Side-chain swaps in a minibinder against 30S ribosomal protein S3

The target is 30S ribosomal protein S3, represented by this sequence: MDYFIVFVTTVTGLYFHWWLYVRIKRWMDRDLALSLAGQDQARRDYMLERLDEARRQGVKRRDLPRWLERTAADYPAS

The starting minibinder has this sequence: SEKEELKEAALALLDGELSIAEATVADLEEDIEENRERRERLAKEKGHPPPPASIFEYYAAGEDAEKANIEFVKAIKAKVA

In silico complex, binder last:
Amino acid sequence: MDYFIVFVTTVTGLYFHWWLYVRIKRWMDRDLALSLAGQDQARRDYMLERLDEARRQGVKRRDLPRWLERTAADYPAS
Amino acid sequence: SEKEELKEAALALLDGELSIAEATVADLEEDIEENRERRERLAKEKGHPPPPASIFEYYAAGEDAEKANIEFVKAIKAKVA
Repeated sequence: MDYFIVFVTTVTGLYFHWWLYVRIKRWMDRDLALSLAGQDQARRDYMLERLDEARRQGVKRRDLPRWLERTAADYPAS
Repeated sequence: SEKEELKEAALALLDGELSIAEATVADLEEDIEENRERRERLAKEKGHPPPPASIFEYYAAGEDAEKANIEFVKAIKAKVA
């Protein structure tokens, strides 16, 4: 086995891992925000904006579900 | 020797990649399950529509891709060792 190939494969593999992980996490965060909004388009737009605000504030991903649930409860549609 | 040092370095790199990948899969599995539980709770308590099954198929495909990569790295490590 050529050790240069091992190093290249390892670097490529780590990049693919990171890229896929990030894409899945982004999808989950978006799904979380939209799931709290239901089907109302105004509420969906609100929740997506709130997700952007959480990211600007530096809300950790661990705290994101609770943070978004709180802001969804504050939405004055019901 | 230099050859033995390169072998040891290659094994260390592969071990590091495996450690990261296994931690990544464990984290994804936890997050997928938490997402599933939250979506089910919202459907029952808030009357939100249930999530389409294709969302969870997408998450499962992503997790399978990570697991396949882990098996590939293990195979390379076995050939180096």

All structures and binding outcomes described here are computed predictions, and none comes from an experiment.

The first variant makes the swap Y59F in the binder's second helix, where the tyrosine rests against target W27 and M28. It is predicted to be tolerated, and the starting design remains the running best. Phenylalanine keeps both contacts, which suggests that the hydroxyl adds little in this setting.

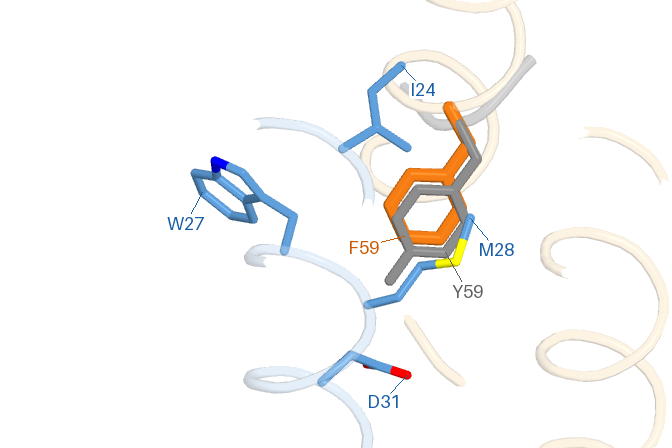
Y59F beside target I24, W27, M28 and D31, with the old side chain gray, the new one orange and target residues blue. Only one of the repeated predictions is pictured each time, with dashes for its possible hydrogen bonds; only those that persist from model to model count as bonds in the text.

E17Y+D31G alters the first helix, where E17 touches target T10, G13 and L14, while D31 meets target M28 and forms salt bridges with target K25 and R61. The pair is predicted to be damaging. The complex cannot be placed reliably, so new contacts are unknown, although glycine cannot form salt bridges and may loosen the helix.

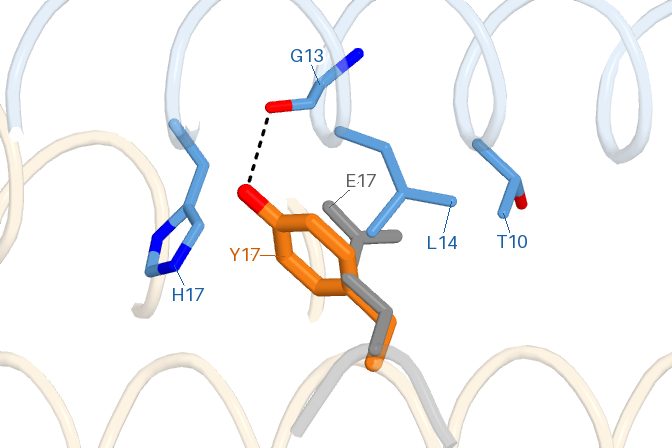
E17Y near target T10, G13, L14 and H17.

In A9V+E66D, the alanine only grazes target F7, while the glutamate lies against target H17 and L20 and hydrogen-bonds to the histidine. Predicted binding is about unchanged, and neither swap is kept. V9 finds no lasting partner and D66 retains the glutamate's contacts, so a shorter acid appears adequate.

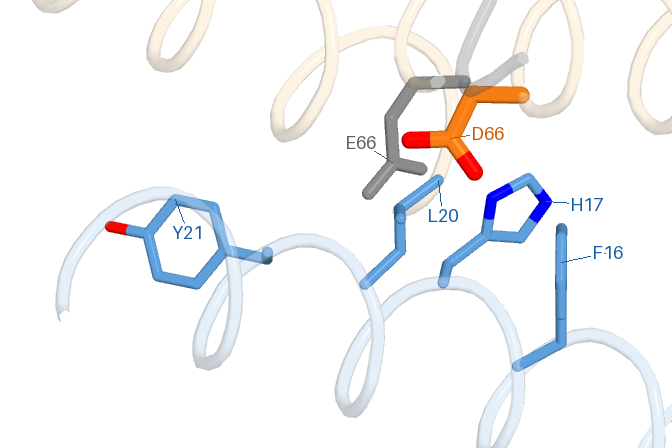
E66D near target F16, H17, L20 and Y21.

A21E+H48Y replaces a first-helix alanine touching target H17 and a loop histidine that meets target L36 and hydrogen-bonds to the backbone of target S35. The calculation favors this variant, which becomes the running best. E21 stays on target H17, Y48 lies against target S35 and L36, and binder I20 and I55 gain contacts. Either larger side chain may improve the fit, but their effects cannot be separated.

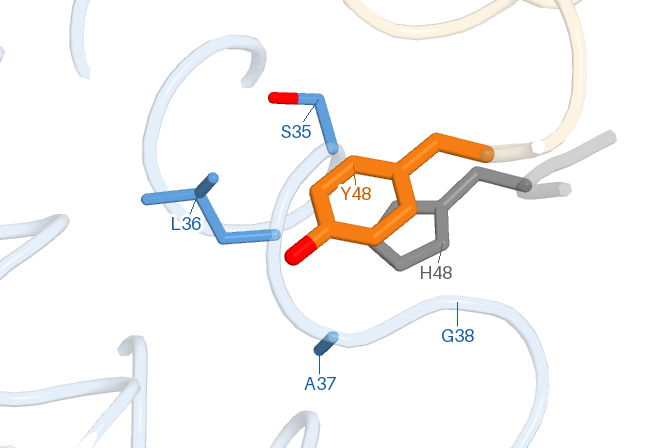
H48Y near target S35, L36, A37 and G38.

F72S removes a second-helix ring that leans on target T9. The swap is computed to be neutral and is not retained. Serine makes no steady contact with the target, implying that the ring contributes little.

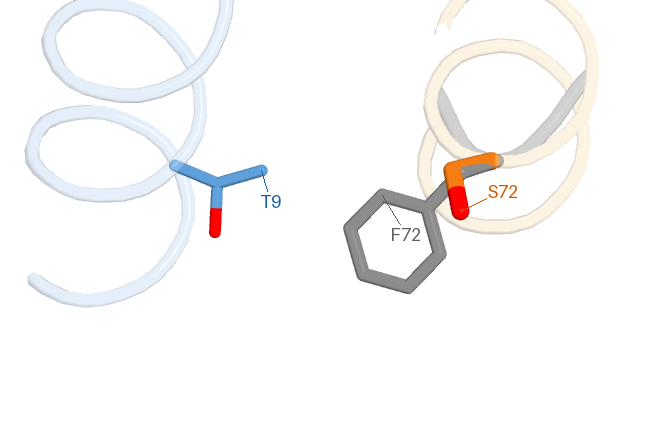
F72S beside target T9.

E66M replaces the second-helix glutamate that touches target H17 and L20 and now hydrogen-bonds to both that histidine and the backbone of target Y21. It is predicted to boost binding and joins the running best. Methionine keeps the packing and bonds to target H17 through its own backbone. Binder N69 gains a hydrogen bond to the same histidine, and binder E21 gains one to the backbone of target L14. A flexible nonpolar chain probably suits the neighborhood of target L20 better than an acid, which is costly to withdraw from water.

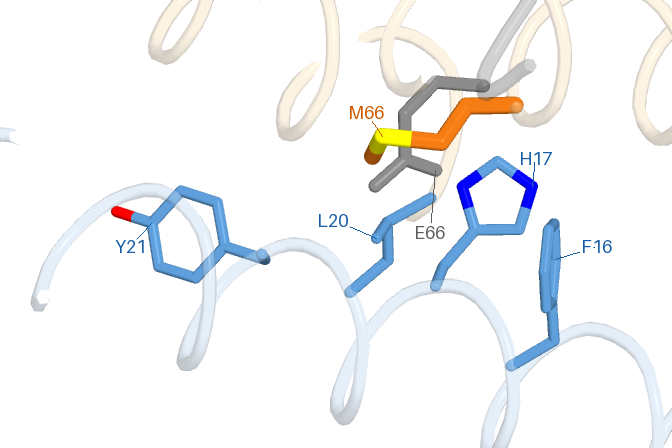
E66M near target F16, H17, L20 and Y21.

Y58R exchanges a second-helix tyrosine lying against target W27. The result is computed to be favorable, and R58 is carried forward. Arginine still touches the tryptophan and adds a salt bridge to target D31, which binder R39 gives up. The likely advantage is that one long, positively charged side chain can serve both an aromatic ring and a nearby acid.

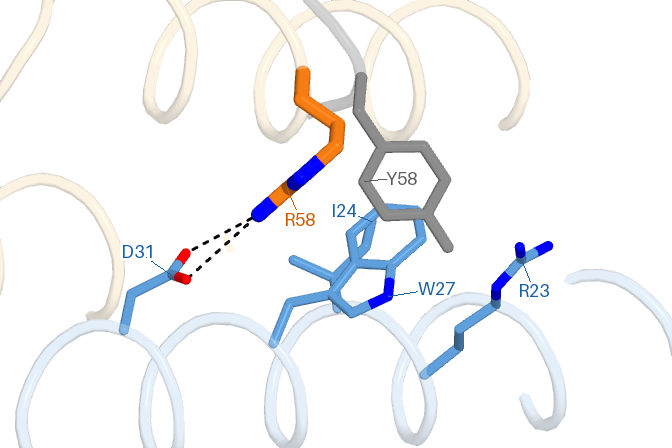
Y58R near target R23, I24, W27 and D31.

E17W+R38E changes two first-helix residues. E17 hydrogen-bonds to target T10 and touches target L14, while R38 meets target L32 and P65 and pairs with target E69. The variant is disfavored by the calculation. W17 spreads over target F7, T10, V11 and L14, whereas E38 puts a negative charge close to target E69. Repulsion in place of a salt bridge is a plausible cause, though the tryptophan may share responsibility.

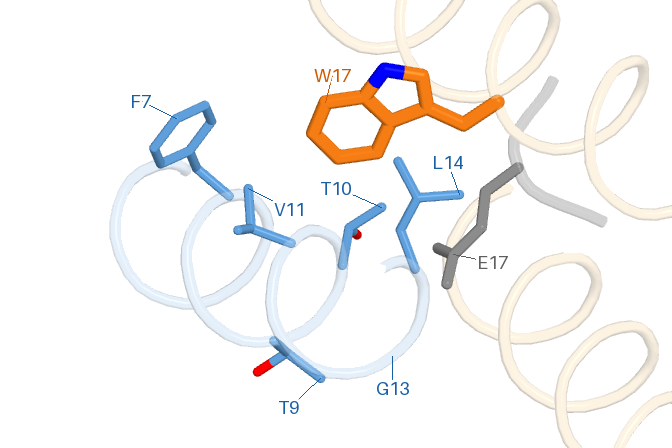
E17W near target F7, T10, V11 and L14.

E17L+Y48M replaces the same glutamate together with the loop tyrosine, which rests on target L36. These swaps are predicted to diminish binding. L17 touches target T9, T10 and L14, and M48 keeps the loop contact. The hydrogen bonds from binder positions 17 and 21 vanish, but so does the aromatic ring at 48, leaving the cause unresolved.

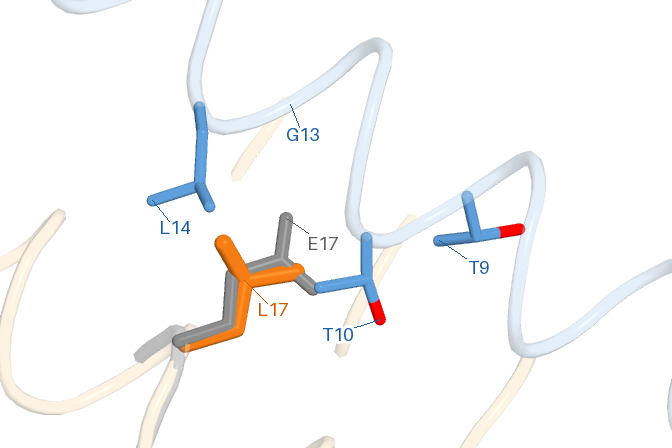
E17L near target T9, T10, G13 and L14.

D31E lengthens the binder acid that touches target M28 and bridges target K25 and R61. The swap is predicted to be tolerated but is not adopted. E31 keeps the packing and the bridge to target R61, so one salt bridge may suffice here.

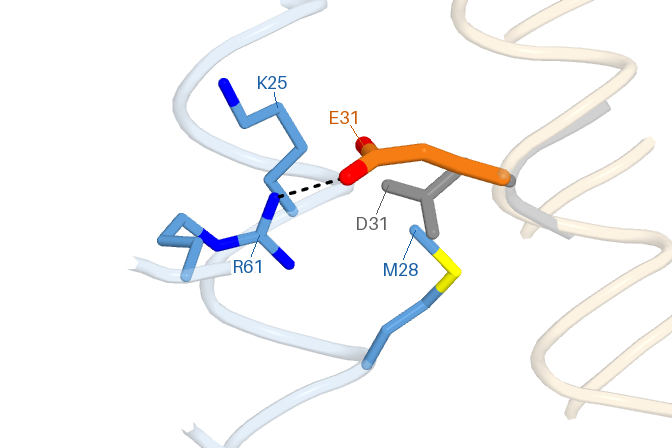
D31E near target K25, M28 and R61.

In E21R+Y59F, the glutamate touches target H17 and bonds to the backbone of target L14. The tyrosine covers target I24, W27 and M28 and now hydrogen-bonds to target D31. This combination is predicted to be severely damaging. R21 bonds to the backbone of target T10 instead, and F59 retains only target W27 and M28. The earlier tolerance of Y59F points toward the charge reversal at 21, although the tyrosine has more to lose in this background.

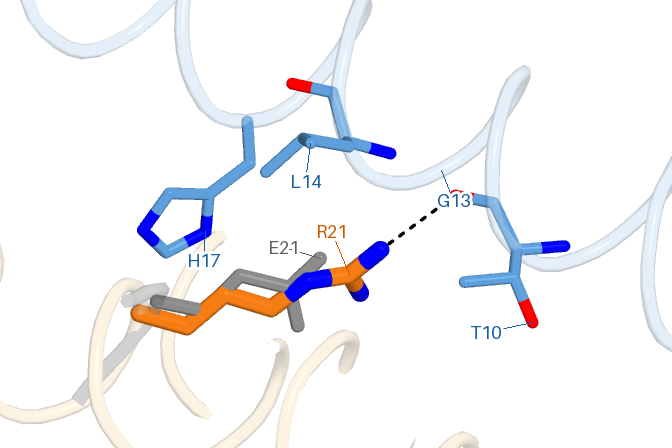
E21R near target T10, G13, L14 and H17.

E17Y+Y48H replaces the glutamate beside target T10 and L14 and the tyrosine on target L36. The calculation strongly disfavors it. Y17 keeps both neighbors without the hydrogen bond, H48 merely brushes target S35, and binder E21, R39 and M66 each lose a hydrogen bond. Weakening two distant parts of the interface at once may account for the size of the drop.

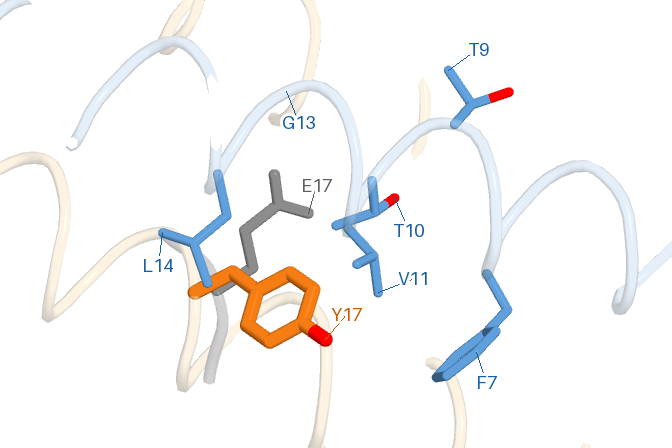
E17Y near target F7, T10, V11 and L14.

T24L+L42I alters first-helix residues that touch target Y21 and E69, respectively. The pair is predicted to be advantageous, and both swaps enter the running best. L24 spans target H17 and Y21, while I42 meets target L36, which binder Y48 leaves. Each new side chain has a ring or a nonpolar partner to lie against, a likely benefit that cannot be assigned to either alone.

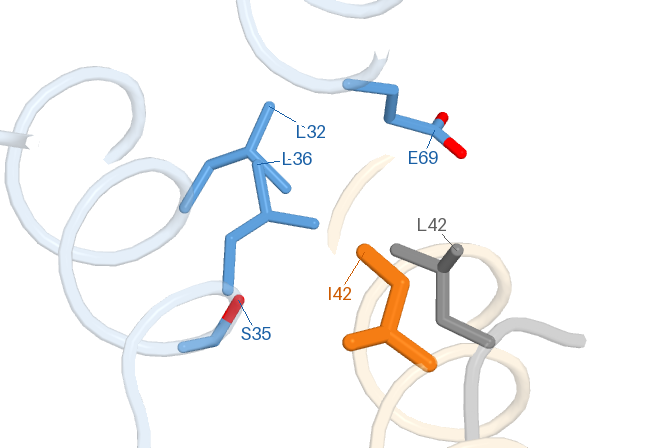
L42I near target L32, S35, L36 and E69.

K46F, at the end of the first helix, replaces a lysine that scarcely reaches target L36. Computed binding stays level, and the running best stands. Phenylalanine does settle against that leucine, but it may add little where binder I42 is already in contact.

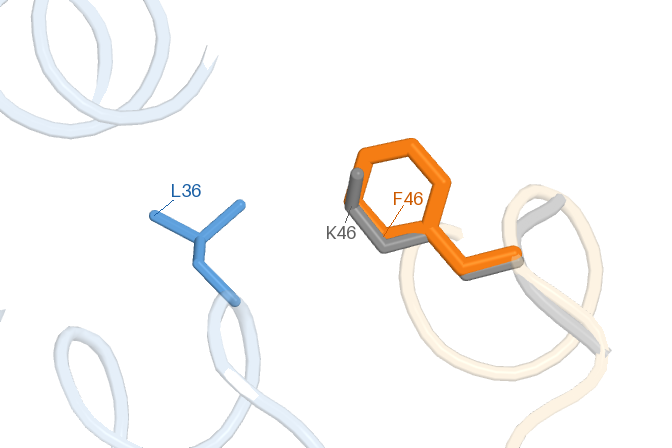
K46F beside target L36.

K44E+E57A changes one residue in each helix, neither in sustained contact with the target. The calculation is indifferent to the pair, which is set aside. The new residues also stay clear of the target, consistent with positions outside the interface.

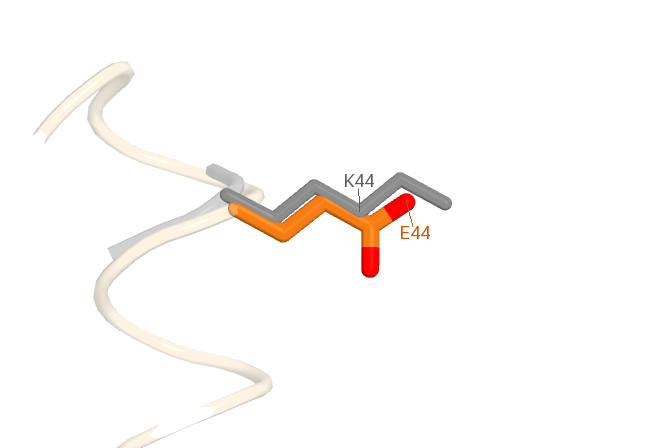
K44E, with no target residue close enough to be drawn.

E17Y+K79I combines replacement of the glutamate at target T10 and L14 with that of a second-helix lysine touching target M1. The outcome is computed to be unfavorable. Both new residues keep those neighbors, but binder positions 17 and 21 lose their hydrogen bonds, and binder L13 and I20 lose contacts. Tyrosine may fit poorly, though an effect of I79 cannot be excluded.

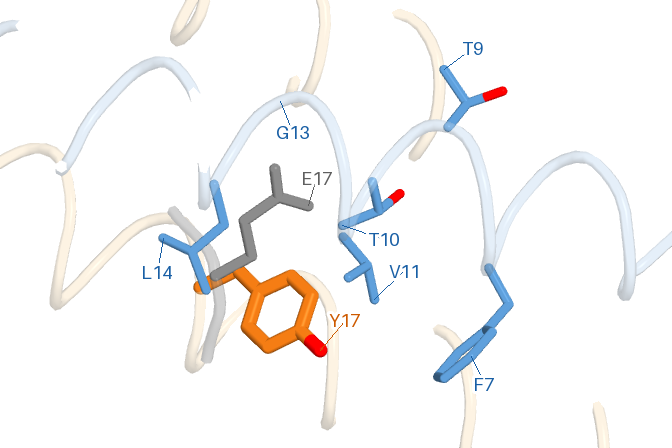
E17Y among target T9, T10, G13 and L14.

E17F alone replaces that glutamate, with its hydrogen bond to target T10 and contact with target L14. It is predicted to be tolerated, and the running best keeps E17. Phenylalanine covers target T10, V11 and L14, while binder L14 and L28 gain contacts that may compensate. The same hydrogen bonds and neighboring contacts disappear as in the preceding variant, so those losses alone do not explain the poorer results involving position 17.

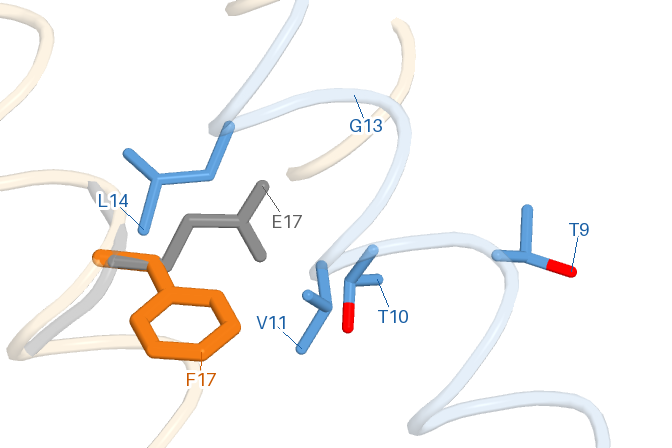
E17F near target T9, T10, V11, G13 and L14.

E21S+I42L shortens the glutamate lying on target L14 and H17 and reverts the isoleucine on target L36. Together the swaps are predicted to diminish binding. S21 hydrogen-bonds to target H17 but no longer reaches target L14, while L42 touches target L36 and E69 and binder N35 and R39 lose contacts. Either the shorter reach at 21 or altered packing around 42 could be responsible.

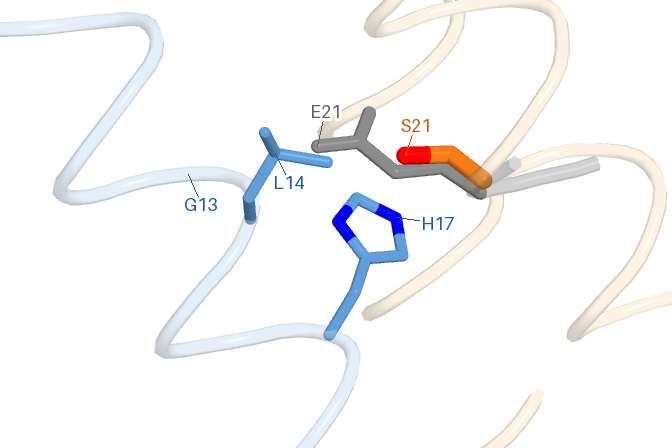
E21S near target G13, L14 and H17.

In Y48S+N69T, the loop tyrosine now lies against target A37 and G38, and the second-helix asparagine touches target F16 and hydrogen-bonds to target H17. The variant is disfavored by the calculation. S48 has no stable partner, and T69 keeps its packing without the hydrogen bond. Losing the loop contact, the bond or both probably explains the decline.

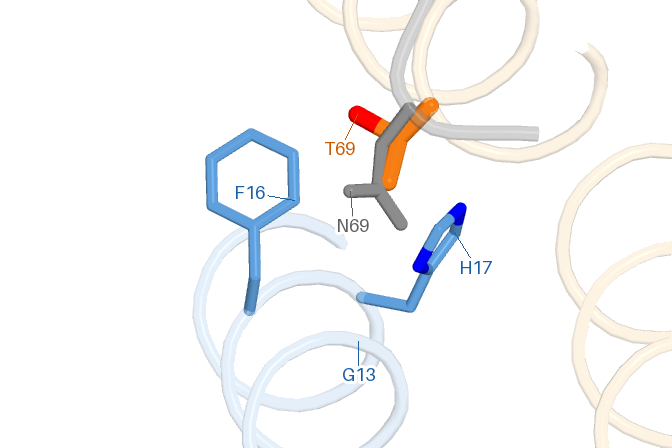
N69T near target G13, F16 and H17.

The best design overall carries A21E+T24L+L42I+H48Y+Y58R+E66M. It is strongly favored over the start by the calculation, and its interface is predicted with confidence. Its sequence is: SEKEELKEAALALLDGELSIEEALVADLEEDIEENRERRERIAKEKGYPPPPASIFERYAAGEDAMKANIEFVKAIKAKVA

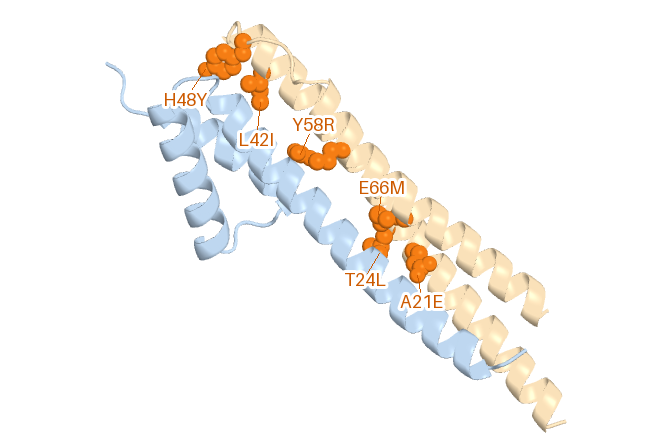
The final complex, with the target pale blue, the binder pale orange and side chains that differ from the start as orange spheres.

The predictions favor a binder that covers the target's helical surface from L14 to L36 with nonpolar groups and matches the charges alongside it. The clearest preferences, each shown by a single swap, are methionine at binder position 66, against target H17 and L20, and arginine at 58, against target W27 and D31. Paired swaps support glutamate at 21, leucine at 24, isoleucine at 42 and tyrosine at loop position 48. The modelled interface also uses an acid at 31 facing target K25 and R61, arginines at 38 and 41 facing target E69, an aromatic ring at 59 on target W27 and M28, and an asparagine at 69 bonded to target H17.

The features to avoid are less certain, because every disfavored variant carries two swaps. The predictions argue against arginine or serine at binder position 21, glycine at 31, an acid at 38 and smaller replacements for Y48. Position 17 accepts glutamate or phenylalanine, whereas every variant with tyrosine, tryptophan or leucine there fares worse. The swaps tried at binder positions 9, 44, 46, 57 and 72 make little predicted difference.